The starting design was an 86-residue helical minibinder, set against 5-carboxymethyl-2-hydroxymuconate isomerase from Pseudomonas.

Target sequence: MPHFIVDYTANLENELELDVLFGKVHRQLIEMQLFPTGGIRSRARRIEHYCFADGLGDYAGIHVVLKLNAARPKAVREEIGKHIFATLQAHFADLQARRYLALSMEVGLFHPESFFNSNNLHALFDHPPR

Starting binder sequence: NDEEEKYEQLRDIFNIQAYIVFVDLKENGFSVFPNEEELIEYAKAAFLEAMEEALEESDEEYDEDDVEELREEAFEQLEQMIKRLQ

In silico complex, binder last:
């Protein structure tokens, strides 16, 4: 169940087009045929208090965590990360041309034995082959 | 159990490699080929090469029947993804 989580600094308000970004990422994750569609989840968090570099300029940050099941092979998780980060770079390219922007992403892990889920969105989509 | 987990790992490897081949063709390749049949044949060959490399890099040893089954599924997936772009 992939979780796409965006932290962005408050000085970027109204410059992110997050609904467009989420649409791109969800389409991409669906096309990979690795995930049940109903399990794909995205959210963003506005960061009010932040400091980058020397703290003296109008610097912005976007940090993404894509959380993936630890049971997936490492090479597979790395390829997913590379393709999703390429989408982030393309989406924020114009923003990064206009602003000093630190854009980063990491692949985070969740472990199935510690993950608990009750999600009725699955009932709206065809089940993938198991 | 270990066999079910290894099968799911193998499916993930096949599906991501099929996706990579498809994305590369979508971005760079469709205008190069004279017809859909040659495009599909190229995609399958590129996928097989990528899969051989990915399996050689894996620490796991996979069941040959599972490999054959998942190869056939990935071929069908690739063919259908290409046909949708037409």
């Amino acid at each position: 169940m992939p979780h796409f989580i965006v932290d962005y600094t408050a000085n970027l308000e109204n410059e992110l087009e997050l609904d467009v970004l989420f649409g791109k990422v969800h389409r991409q994750l669906i096309e990979m045929q690795l995930f049940p569609t109903g399990g794909i989840r995205s959210r963003a968090r506005r960061i009010e208090h932040y400091c980058f570099a020397d703290g003296l300029g109008d610097y912005a940050g976007i940090h993404v965590v894509l959380k993936l099941n630890a049971a997936r092979p490492k090479a597979v998780r790395e390829e997913i990360g590379k393709h999703i980060f390429a989408t982030l770079q393309a989406h924020f390219a114009d923003l990064q041309a206009r602003r000093y922007l630190a854009l980063s992403m990491e692949v985070g892990l969740f472990h199935p034995e510690s993950f608990f889920n009750s999600n009725n969105l699955h009932a709206l989509f065809d089940h993938p082959p198991r | 159990n270990d066999e079910e987990e290894k099968y799911e790992q193998l499916r993930d490897i096949f599906n991501i490699q099929a996706y990579i081949v498809f994305v590369d063709l979508k971005e760079n390749g469709f205008s190069v080929f004279p017809n859909e049949e040659e495009l599909i044949e190229y995609a399958k060959a590129a996928f097989l090469e990528a899969m051989e490399e990915a399996l050689e890099e894996s620490d796991e040893e996979y069941d040959e029947d599972d490999v054959e089954e998942l190869r056939e599924e990935a071929f069908e997936q690739l063919e259908q993804m290409i046909k949708r772009l037409q």

Helix 1 of the binder made nearly all the contacts. At one end, Q9 and I13 rested on target P73, while D12 lay against target L34 and V76 and formed a salt bridge with target R72. In the middle, N15 hydrogen-bonded to the backbone of target Q33, and I16 met target M32, V76 and E79. Farther along, Y19 hydrogen-bonded to target Q28 and leaned on target E31, M32 and H83, with I20 against target E79 and H83. From helix 3, binder Q77 touched target Q33.

All structures and outcomes here were computed, not measured. Each mutant was compared with the parent, the best design up to that point, and edits always name binder residues.

## Mutant 1

Introduced into the binder, Q9I, D12Q and I13V were a large setback for predicted binding. No reliable pose emerged. Glutamine lacks the charge that paired D12 with target R72, a plausible cost, although both side chains on target P73 changed too.

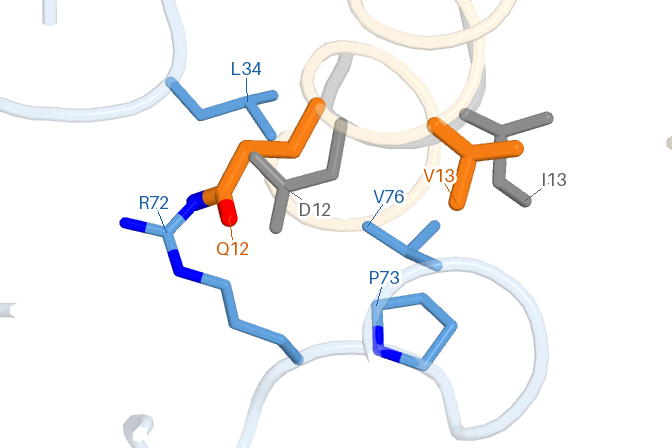
D12Q and I13V laid onto the parent's pose near target L34, R72, P73 and V76, with old side chains gray, new ones orange and target residues blue. Here and below, any dashes link polar atoms that lie close in one sampled model; only those that persist from model to model count as bonds in the text.

## Mutant 2

The edits were E8S, D12F and Y19T, and the modelled hold became much looser. The binder could not be placed with confidence. E8 had no steady contact to lose, so suspicion fell on removing the charge facing target R72 and the ring covering target M32 and H83.

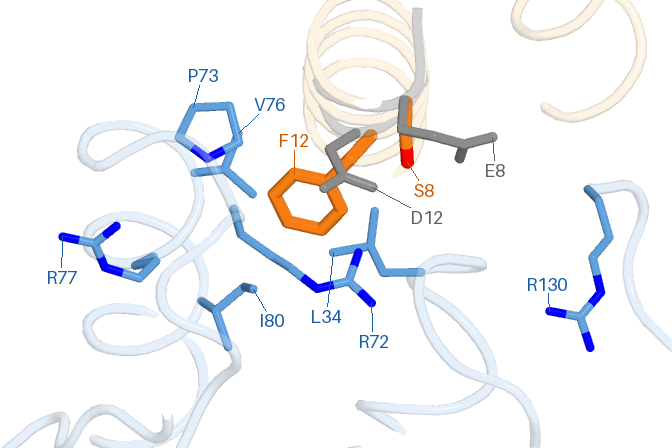
D12F and E8S laid onto the parent's pose near target L34, R72, V76 and R130.

## Mutant 3

Against the parent, Q9L, I13Q, N15S and I20A lost heavily on predicted binding. The pose became uncertain. Contacts with target P73, Q33, E79 and H83 were all at stake along helix 1, so no single edit could be blamed.

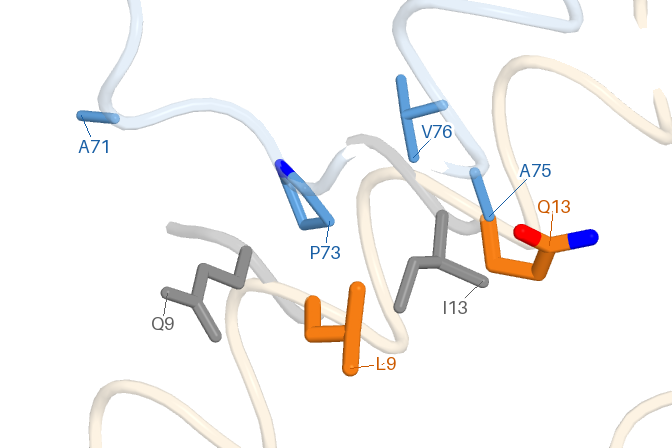
I13Q and Q9L near target A71, P73, A75 and V76.

## Mutant 4

E8Q, Q9H and Y19V seemed to hurt binding badly in the model, which found no dependable placement. Valine is far shorter than tyrosine and probably could not span target Q28, E31, M32 and H83.

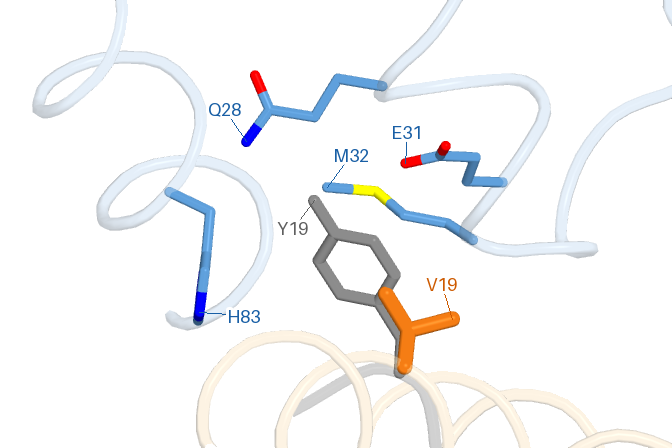
Y19V laid onto the parent's pose near target Q28, E31, M32 and H83.

## Mutant 5

With E8D, R11E and D12P, the target was expected to be held far more weakly. No settled pose remained. Of these positions only 12 had steady contacts, and proline there would both remove the salt bridge to target R72 and disturb the helix, since it lacks a backbone NH.

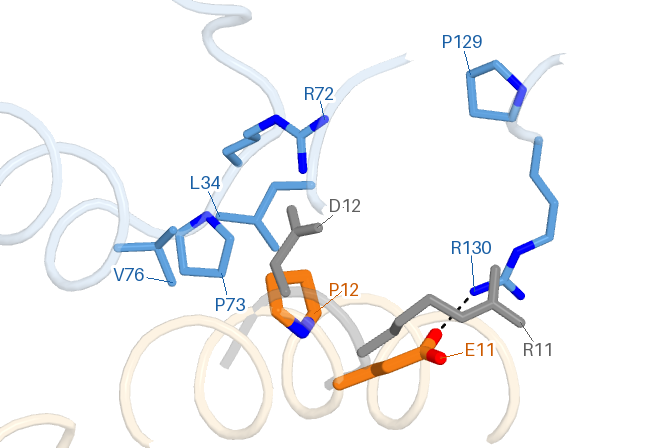
D12P and R11E near target L34, R72, P129 and R130.

## Mutant 6

Together, E8V, Q9E and R11Y were a setback for computed binding. The pose was again unreliable. Only Q9 had steadily touched the target, at P73, so the old contacts offered little explanation.

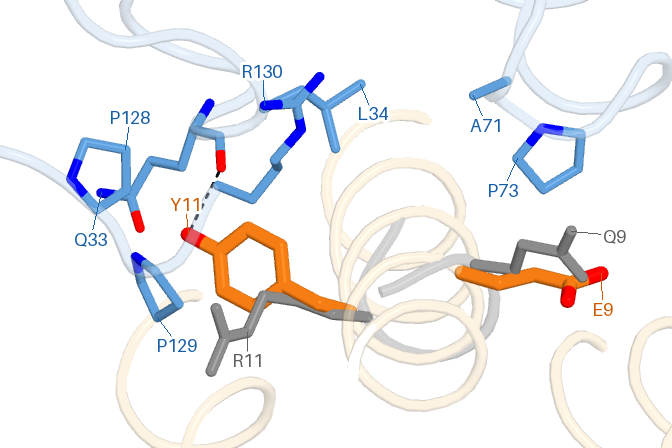
R11Y and Q9E near target P73, P128, P129 and R130.

## Mutant 7

The edits were E8Q, I13V and Q77M, and the predicted hold was neither tighter nor looser. Binder V13 kept target P73 and added V76, binder M77 still lay on target Q33, and position 8 stayed free. This tolerance suggested that mutants 1 and 4 had suffered mainly from their other edits. The parent was retained.

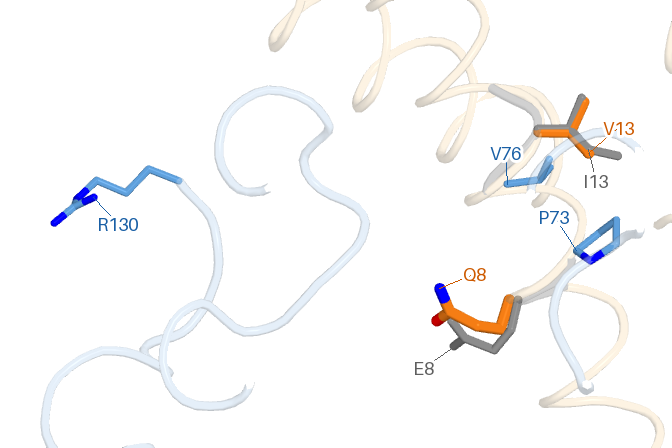
I13V and E8Q near target P73, V76 and R130.

## Mutant 8

Against the parent, D12Q, Y19L and I20M likely lost on binding by a wide computed margin. No trustworthy pose was found. The charge facing target R72 and the ring facing target M32 and H83 had again gone together, and leucine may be a poor substitute for a broad, flat ring.

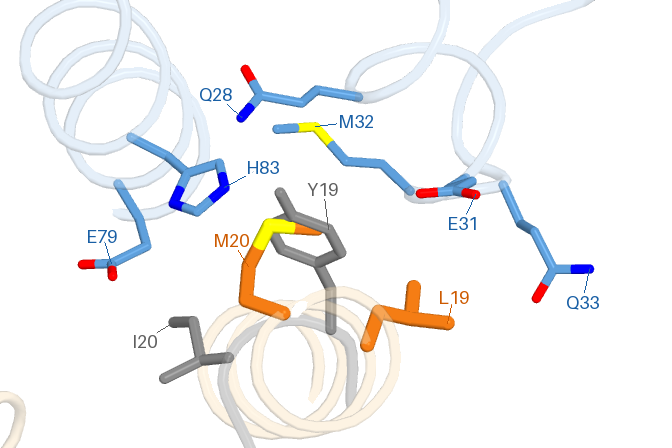
Y19L and I20M near target Q28, E31, M32, E79 and H83.

## Mutant 9

E8N, Q9A, D12N and Q77W appeared to hurt predicted binding greatly. The model gave no firm placement. Asparagine keeps aspartate's shape without its charge, hinting that target R72 needed an acidic partner, but a bulky tryptophan beside target Q33 could also have interfered.

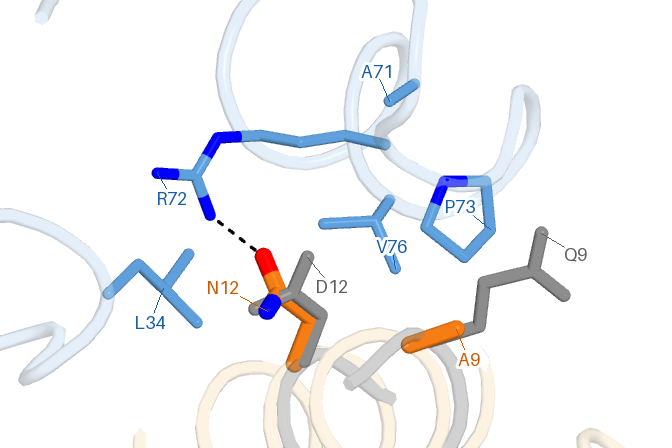
D12N and Q9A near target L34, R72, P73 and V76.

## Mutant 10

Were I16V, Y19L and Q77E adopted, the model expected a far weaker hold. The pose was doubtful even with D12 intact. Trimming both side chains on target M32 may have underfilled the nonpolar center, while binder E77 brought a negative charge to the stretch around target E31 and Q33.

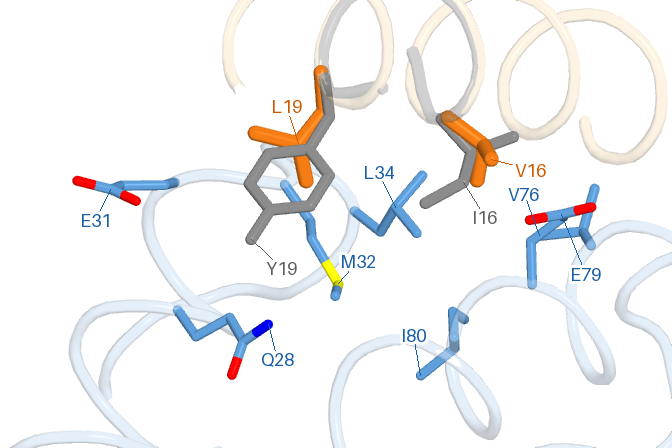
I16V and Y19L laid onto the parent's pose near target E31, M32, V76 and E79.

## Mutant 11

Introduced together, Y19F, I20T and M81L were a large improvement for predicted binding. Binder F19 gave up the hydrogen bond to target Q28 but packed against Q28, E31, M32 and H83, so the ring seemed to matter more than its hydroxyl. Binder T20 hydrogen-bonded to target E79 and H83, polar side chains that isoleucine had only leaned on.

In helix 3, L81 reached target E31, where methionine had made no steady contact. Binder I16 also gained target I80, and binder V23 gained target H83. Credit could not be divided among the edits, and all three passed into the new parent.

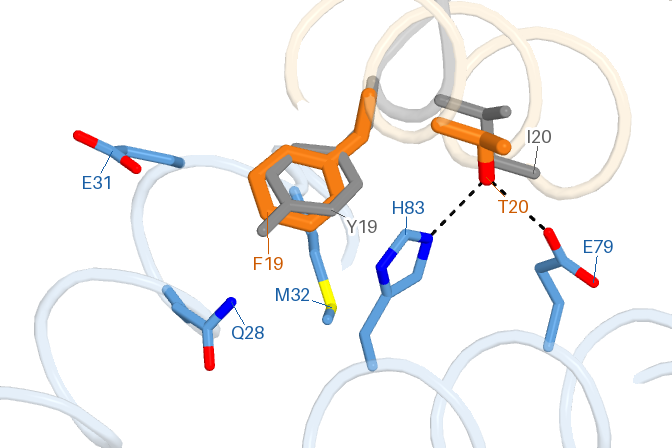
Y19F and I20T near target Q28, E31, M32, E79 and H83.

## Mutant 12

The edits were T20I, F30L and L78V, and the computed hold loosened. Isoleucine at 20 still touched target E79 and H83 but could not hydrogen-bond to them. Binder I16 lost target L34 and I80, and F19 lost target Q28. This supported a role for the threonine hydroxyl, although the other two edits, which made no steady target contact, might have shifted the binder's own packing.

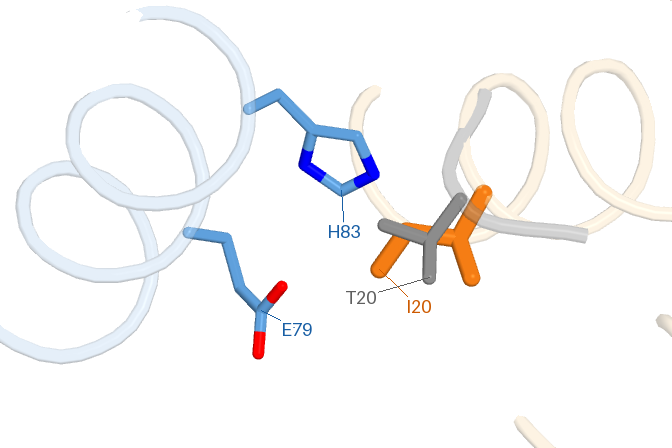
T20I near target E79 and H83.

## Mutant 13

Against the parent, E8L, I16P, F19I and L81V lost badly in the prediction. No convincing pose survived. Binder I16 had bridged target M32, L34, V76, E79 and I80, and proline would sacrifice much of that while straining the helix. The ring at 19 was also gone, and the contact of L81 with target E31 was at risk.

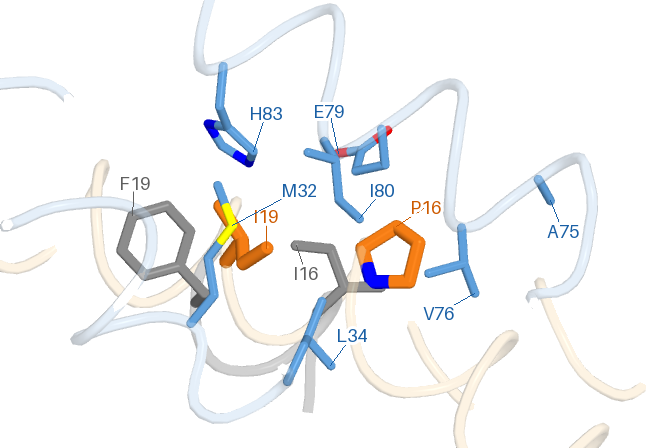
I16P and F19I laid onto the parent's pose near target M32, L34, V76, I80 and H83.

## Mutant 14

E8L, D12M and F19L seemed very harmful to modelled binding. The placement was uncertain. Methionine could offer nonpolar contact to target L34 and V76 but no charge to R72, and leucine again replaced the ring. Staying hydrophobic at 19 apparently did not suffice.

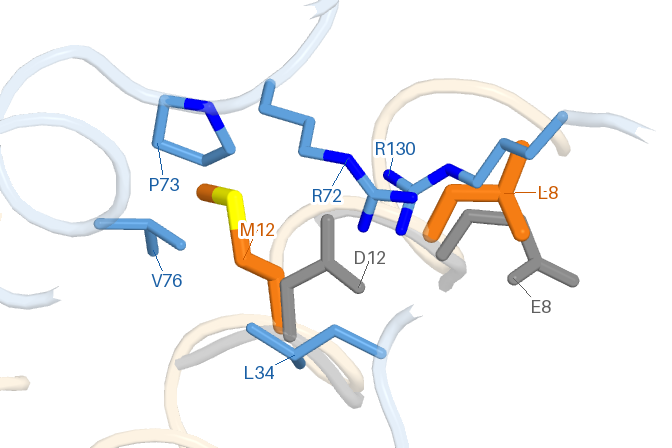
D12M and E8L laid onto the parent's pose near target L34, R72, V76 and R130.

## Mutant 15

With A43G and E53K in helix 2 and E73Q and K83R in helix 3, the target was predicted to be held more tightly. None of these positions had a steady target contact before or after. Binder Q77 gained a hydrogen bond to the backbone of target M32, perhaps through a small shift of helix 3, but the contacts did not reveal which edit was responsible. All four were carried forward.

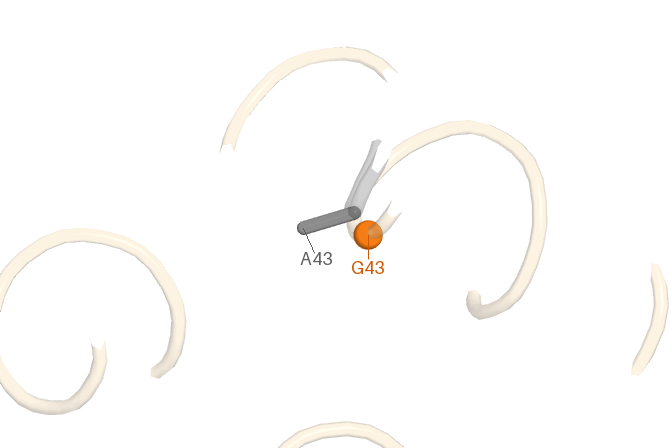
A43G, with no target residue close enough to be drawn.

## Mutant 16

N15S, G43A, Q80N and Q86N were a neutral change for predicted binding. Binder S15 exchanged the hydrogen bond to target Q33's backbone for contact with target L34, and shortening binder Q80 removed a faint touch on Q33. Positions 43 and 86 stayed clear of the target. Neither the bond at 15 nor the glycine at 43 appeared essential, and the parent stood.

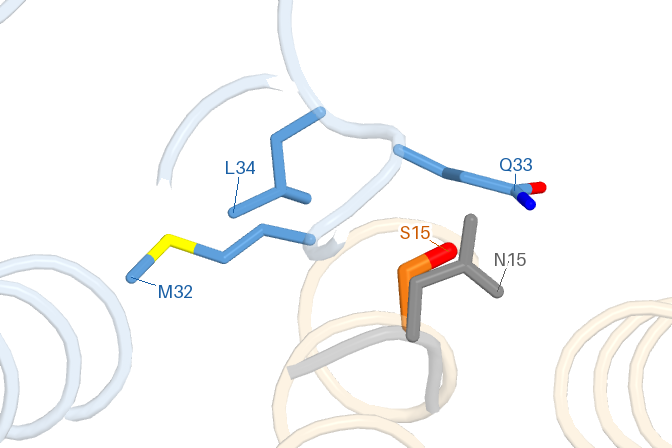
N15S near target M32, Q33 and L34.

## Mutant 17

The edits were Q9D, N15S and A46K, and the modelled hold tightened. Binder D9 stayed on target P73 and added a salt bridge to R130, at the target's C-terminus. Binder E8 now engaged R130 as well, through packing, a salt bridge and a backbone hydrogen bond. S15 again touched target L34, and binder K46 made no steady contact.

Since N15S had also appeared in a neutral mutant, the new charge pairing was the likeliest source of the gain, though it was not isolated. The acidic Q9E had fared differently in mutant 6, but there E8 and R11 had been replaced too. All three edits were kept.

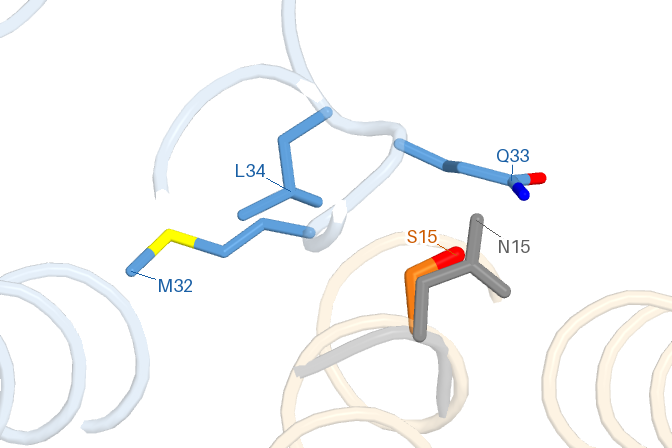
N15S near target M32, Q33 and L34.

## What the target wants

Mutant 17 was the best design overall, with a confidently modelled interface and far better predicted binding than the start.

Final binder sequence: NDEEEKYEDLRDIFSIQAFTVFVDLKENGFSVFPNEEELIEYGKAKFLEAMEKALEESDEEYDEDDVEELREQAFEQLEQLIRRLQ

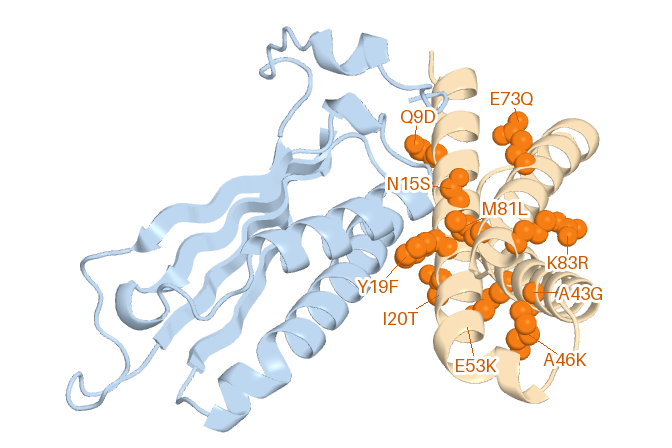
The final complex, with the target pale blue, the binder pale orange and side chains that differ from the start as orange spheres.

The predictions favored three kinds of chemistry along helix 1. First came acids: binder E8, D9 and D12 all paired with target R130, and D12 also with target R72. Next came a nonpolar center, with binder I16 on target M32, L34, V76 and I80, and an aromatic ring at 19 across target Q28, E31, M32 and H83. Last came a small hydroxyl side chain, binder T20, for target E79 and H83. Helix 3 supported these, with binder Q77 and Q80 hydrogen-bonding to the target's E31 to Q33 stretch and L81 resting on target E31.

Binder positions 13, 15 and 77 tolerated some substitution. The predictions argued against removing the acid at 12 or the ring at 19, shrinking 16, or putting proline in helix 1. Every mutant that did so fared far worse in the model, although each carried other edits as well.